Interviewer: The target is a bacterial phosphocarrier protein, with this sequence: MTEKVTRQLKIVNEKGLHARAAAKLVEVVEGFDATAEVSHNGQSASGDSIMGLLMLAAAKGSTIDVEIAGSDAEPLADAMAALVADRFGEDM

The starting minibinder is: SRRNERIVALFRRDLRLLAPFVENAPPEVVRRVVEIARRFLEELFEEEKRRVGGDEDAIRRLEREYEEPRRWVREFLEEHAARNRR

Designer: All the structures and outcomes here are computed predictions, not experimental measurements.

Interviewer: What happens with L10V/D14N in the binder?

Designer: It ranks far lower, and no reliable binding pose emerges. In the parent sequence, the binder's first helix rests Leu10 against the target's Glu30, while Asp14 hydrogen-bonds to the backbone of target Ile50 and Met51. Those residues begin a helix, where exposed backbone NH groups welcome a negative charge. Neutral asparagine may serve them less well, though the two replacements can't be separated here.

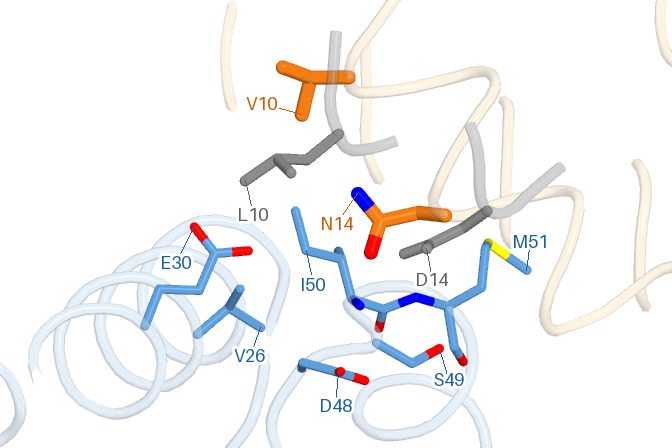
L10V/D14N laid onto the parent's pose near target Glu30, Ile50 and Met51, with old side chains gray, new ones orange and target residues blue. Here and below, any dashes link polar atoms that lie close in one sampled model; a bond that most other predictions lack is treated as absent in the text.

Interviewer: And F40Y/R50Q?

Designer: The predicted effect is strongly negative. Phe40, on the binder's second helix, sits against target Ala19 and Ile50, whereas binder Arg50 has no lasting contact. Tyrosine may push a polar hydroxyl into a greasy spot, but the candidate finds no dependable pose in which to check that.

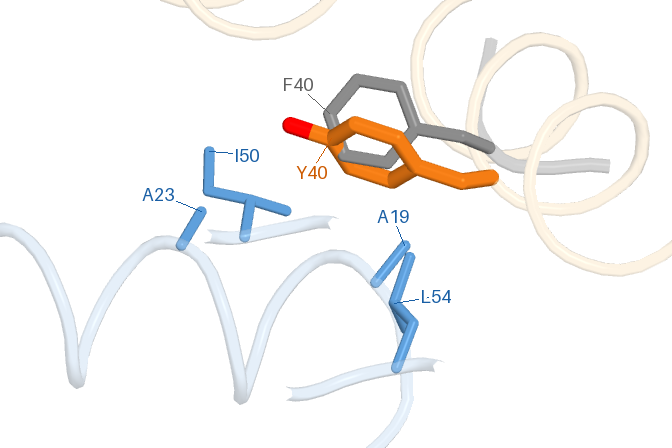
F40Y with target Ala19, Ala23, Ile50 and Leu54.

Interviewer: How does L10R/E43Q fare?

Designer: Predicted affinity falls sharply. Binder Glu43 originally touches target Ala19 and hydrogen-bonds to its backbone, and glutamine removes the charge there. Arginine at binder position 10 could in principle pair with target Glu30, but the complex is too uncertain to show any such pairing.

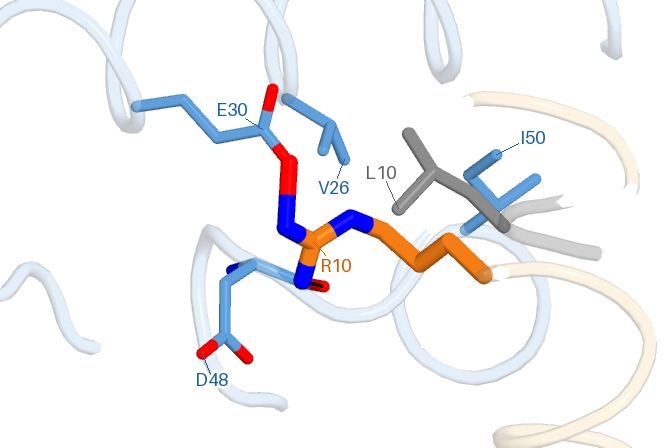
L10R with target Val26, Glu30, Asp48 and Ile50.

Interviewer: What about F11L/L18V?

Designer: That pair is predicted to be very harmful. Phe11 and Leu18, both on the binder's first helix, lean on target Met51. The replacements stay hydrophobic but are smaller, so they may leave the methionine poorly enclosed. The candidate has no convincing placement on the target.

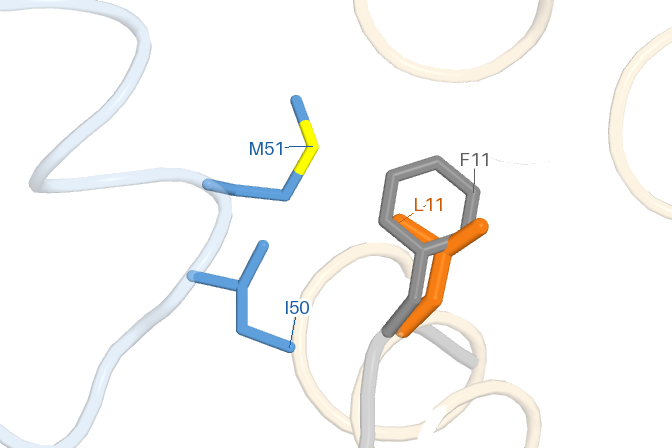
F11L with target Ile50 and Met51.

Interviewer: Suppose the replacements are F11I/D14E.

Designer: The candidate ranks far lower, and its position is unresolved. Isoleucine lacks the broad ring that binder Phe11 offers target Met51. Glutamate keeps the charge of Asp14 but carries it one carbon farther out, possibly spoiling the fit to the target backbone.

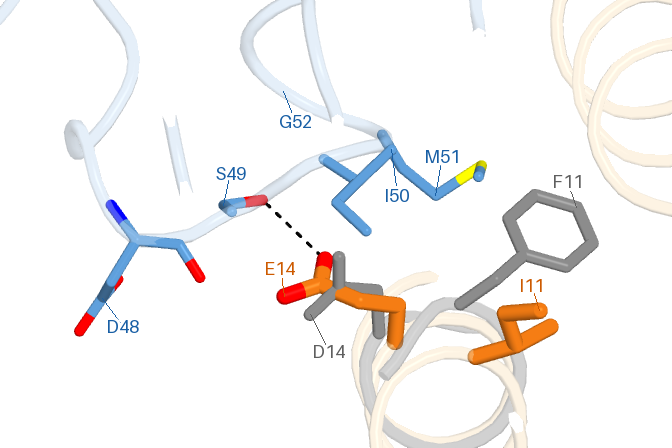
F11I/D14E with target Asp48 through Gly52.

Interviewer: What does D14M/F40M do?

Designer: Predicted affinity drops steeply, with no trustworthy pose. Methionine cannot reproduce the charged hydrogen bonds of binder Asp14. At position 40 it swaps a rigid ring for a flexible chain, which may fill the space by target Ala19 and Ile50 less well.

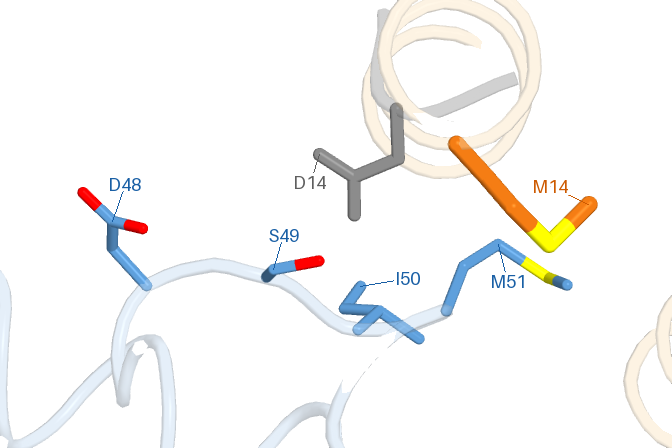
D14M laid onto the parent's pose, with target Asp48 through Met51.

Interviewer: And D14E/F40M?

Designer: The predicted effect is again strongly negative. Keeping an acid at binder position 14 does not restore a clear pose when Phe40 is also replaced. Either the longer reach toward the target backbone or the missing ring could be responsible, or both.

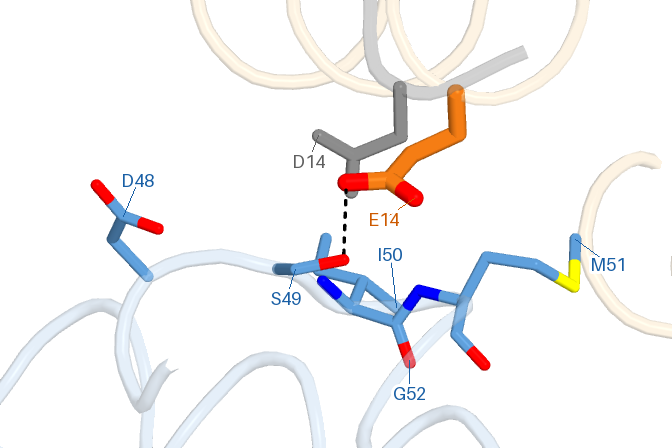
D14E with target Asp48 through Gly52.

Interviewer: Where does F11Y/I36M land?

Designer: Far below the parent sequence. Ile36, on the binder's second helix, nestles among target Met51, Leu54 and Met55. Methionine there loses the branched shape, while Tyr11 brings a hydroxyl toward the same nonpolar patch. Either might disturb the fit, and the candidate doesn't dock reliably.

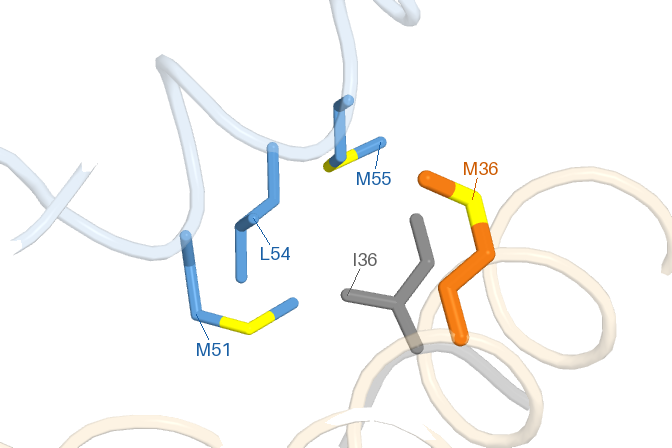
I36M laid onto the parent's pose, with target Met51, Leu54 and Met55.

Interviewer: How about N4H/I36F?

Designer: It is predicted to be very harmful and yields no credible pose. Asn4, early in the binder's first helix, hydrogen-bonds to target Arg20, and histidine may not match that geometry. Phenylalanine may also be too bulky for the space Ile36 occupies.

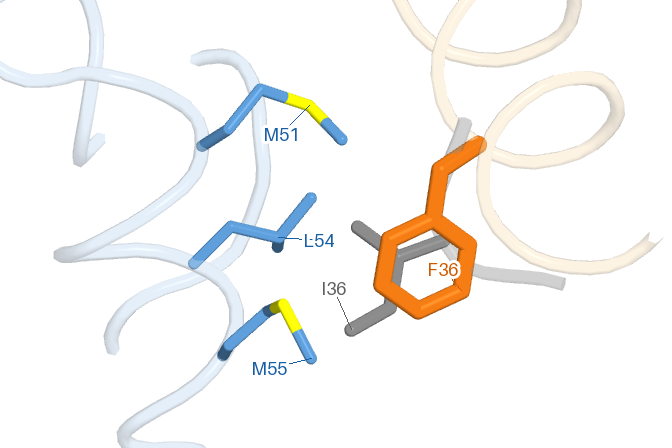
I36F with target Met51, Leu54 and Met55.

Interviewer: What comes of L44Y/E47D?

Designer: Predicted affinity rises substantially, and this becomes the parent sequence. Both positions lie on the binder's second helix. Leu44 only grazes target Arg20, whereas Tyr44 settles against target Ala23, whose small side chain plausibly leaves room for a ring. Glu47 has a salt bridge to Arg20, while the shorter Asp47 only brushes target Lys15, His18 and Arg20.

Elsewhere, binder Phe11 gains contact with target Ile50, and binder Glu43 loses its backbone hydrogen bond. Better nonpolar packing may outweigh the lost polar contacts, but neither replacement can take the credit alone.

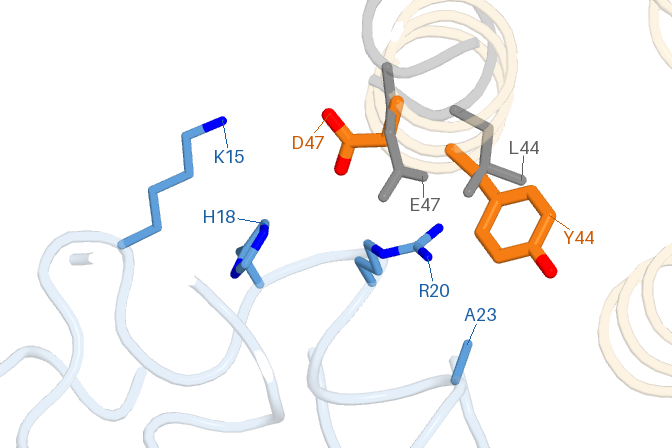
L44Y/E47D with target Lys15, His18, Arg20 and Ala23.

Interviewer: What is the outcome for L10V/E78R?

Designer: It ranks higher, so both replacements join the parent sequence. Where Leu10 lies against target Glu30, Val10 meets target Ile50, a more natural partner for a hydrophobic side chain, although binder Phe11 gives up its own Ile50 contact. Position 78, on the binder's third helix, has no persistent target contact before or after, so contacts can't explain any contribution from it.

L10V also appears in the poorly ranked pair with D14N. That casts suspicion on Asn14, though the parent sequence differs too.

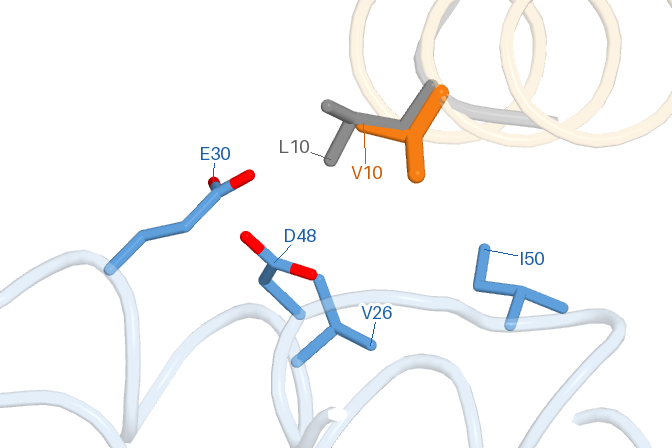
L10V with target Val26, Glu30, Asp48 and Ile50.

Interviewer: And E5R/V10Y?

Designer: The predicted effect is strongly negative, so the parent sequence stays. Binder position 5 makes no regular contact either way. Tyr10 lies against target Val26 and Glu30 instead of Ile50, and binder Leu15 loses target Met51. The large ring may shift the first helix away from its preferred seat. Binder Asp14 gains a hydrogen bond to target Ser49, and binder Asp47 escapes the like charge of target Glu90, but these evidently don't compensate.

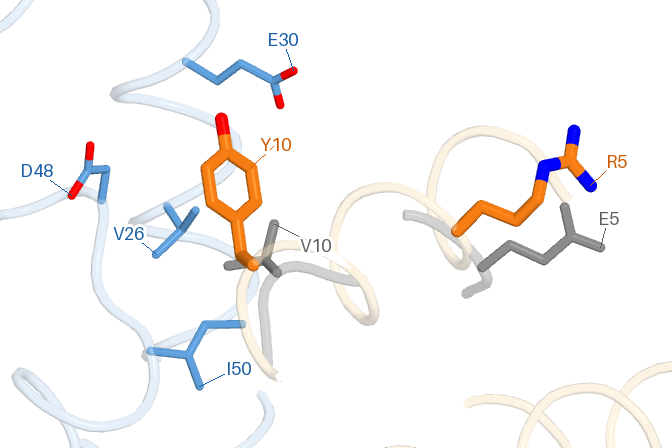
V10Y/E5R with target Val26, Glu30, Asp48 and Ile50.

Interviewer: What happens with L18A/I36K?

Designer: Predicted affinity falls a long way, and the pose becomes uncertain. In the parent sequence, binder Leu18 and Ile36 both cover target Met51 and Met55. Alanine removes much of that cover, and lysine probably puts a charge against a hydrophobic surface.

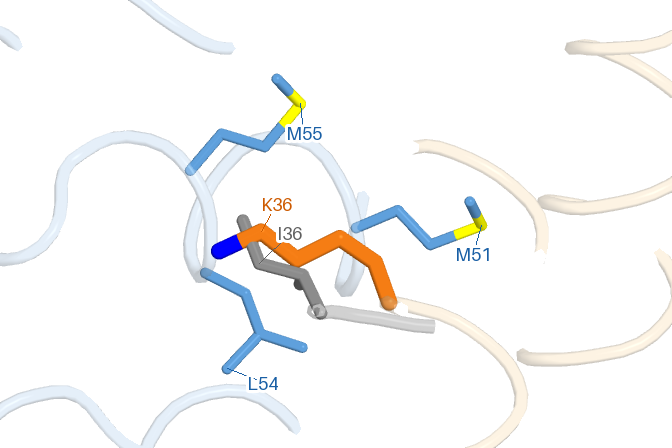
I36K with target Met51, Leu54 and Met55.

Interviewer: How does L15Y/I36V compare?

Designer: It ranks far lower. Binder Leu15 sits against target Met51, but Tyr15 hardly reaches it. Val36 keeps target Leu54 and Met55 yet loses Met51, and binder Ile7 loses target Glu27.

Several polar changes look favorable: binder Asp14 hydrogen-bonds to target Ser49, binder Asp47 forms a salt bridge with target Arg20, and like-charge encounters with target Glu90 and Lys15 disappear. My inference is that enclosing Met51 matters more than all of these.

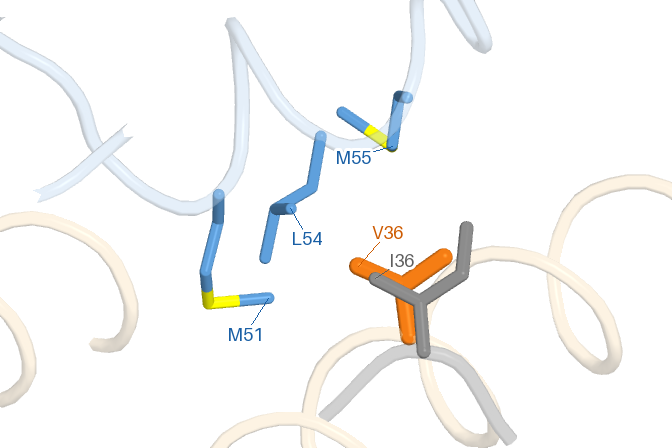
I36V with target Met51, Leu54 and Met55.

Interviewer: And D14V/R50N?

Designer: That is predicted to be very harmful, leaving no well-defined complex. Asparagine would remove the repulsion between binder Arg50 and target Lys15. But the side chain of Val14 cannot hydrogen-bond to the target backbone at Ile50 and Met51, which seems the likelier cause.

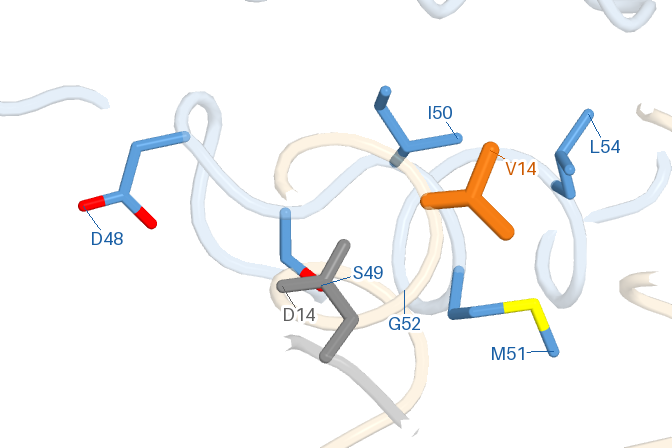
D14V laid onto the parent's pose, with target Asp48 through Gly52 and Leu54.

Interviewer: What about R13G/A37V?

Designer: Predicted affinity falls heavily, and the binder has no settled position. Binder Arg13 hydrogen-bonds to the backbone of Asp48 in a target loop. Glycine removes that side chain and may loosen the first helix. Ala37, on the binder's second helix, touches target Met51, where valine could be too crowded.

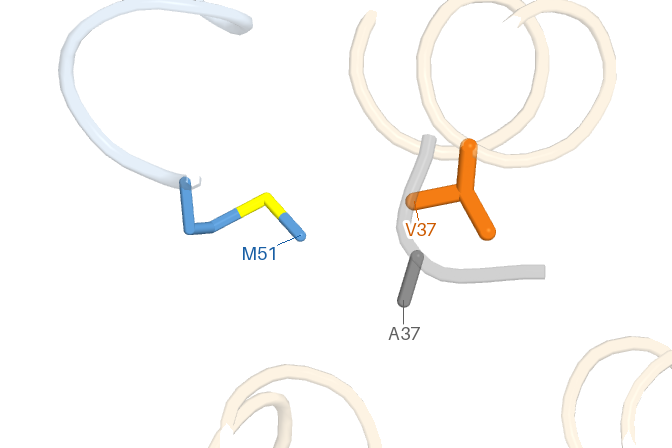
A37V with target Met51.

Interviewer: Which design comes out best overall?

Designer: The one carrying L10V/L44Y/E47D/E78R, which ranks far higher than the start and has a confidently predicted interface: SRRNERIVAVFRRDLRLLAPFVENAPPEVVRRVVEIARRFLEEYFEDEKRRVGGDEDAIRRLEREYEEPRRWVREFLREHAARNRR

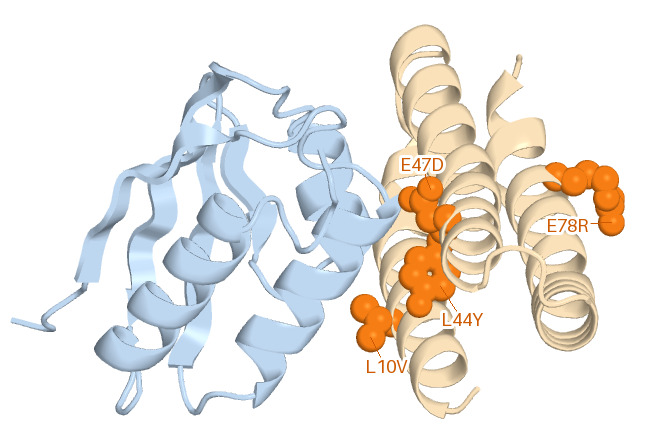
The final complex, with the target pale blue, the binder pale orange and side chains that differ from the start as orange spheres.

Interviewer: So what does this target want from a binder?

Designer: The predictions favor a close-fitting hydrophobic surface around target Met51, supplied by binder Phe11, Leu15, Leu18, Ile36 and Ala37, and extending to target Leu54 and Met55. Binder Phe40 covers target Ala19, Ile50 and Leu54. They also favor a short acid, binder Asp14, at the backbone of target Ile50 and Met51. Every candidate that replaces it ranks far lower, even with glutamate or asparagine.

The higher-ranked designs add an aromatic ring at binder position 44 over target Ala23, and then a small hydrophobic side chain at position 10 against target Ile50. Polar contacts line the rim of the final model. Binder Arg3 and Arg6 pair with target Glu27 and Glu30, and binder Arg13 and Arg32 reach the target backbone. Binder Asp47 now forms a salt bridge with target Lys15 and a hydrogen bond with target His18.

The predictions argue against resizing the side chains around Met51, putting charge or hydroxyls into that patch, placing a bulky residue at position 10, or trading central packing for polar contacts at the edge. Since all the replacements come in pairs, the role of each single position remains an inference.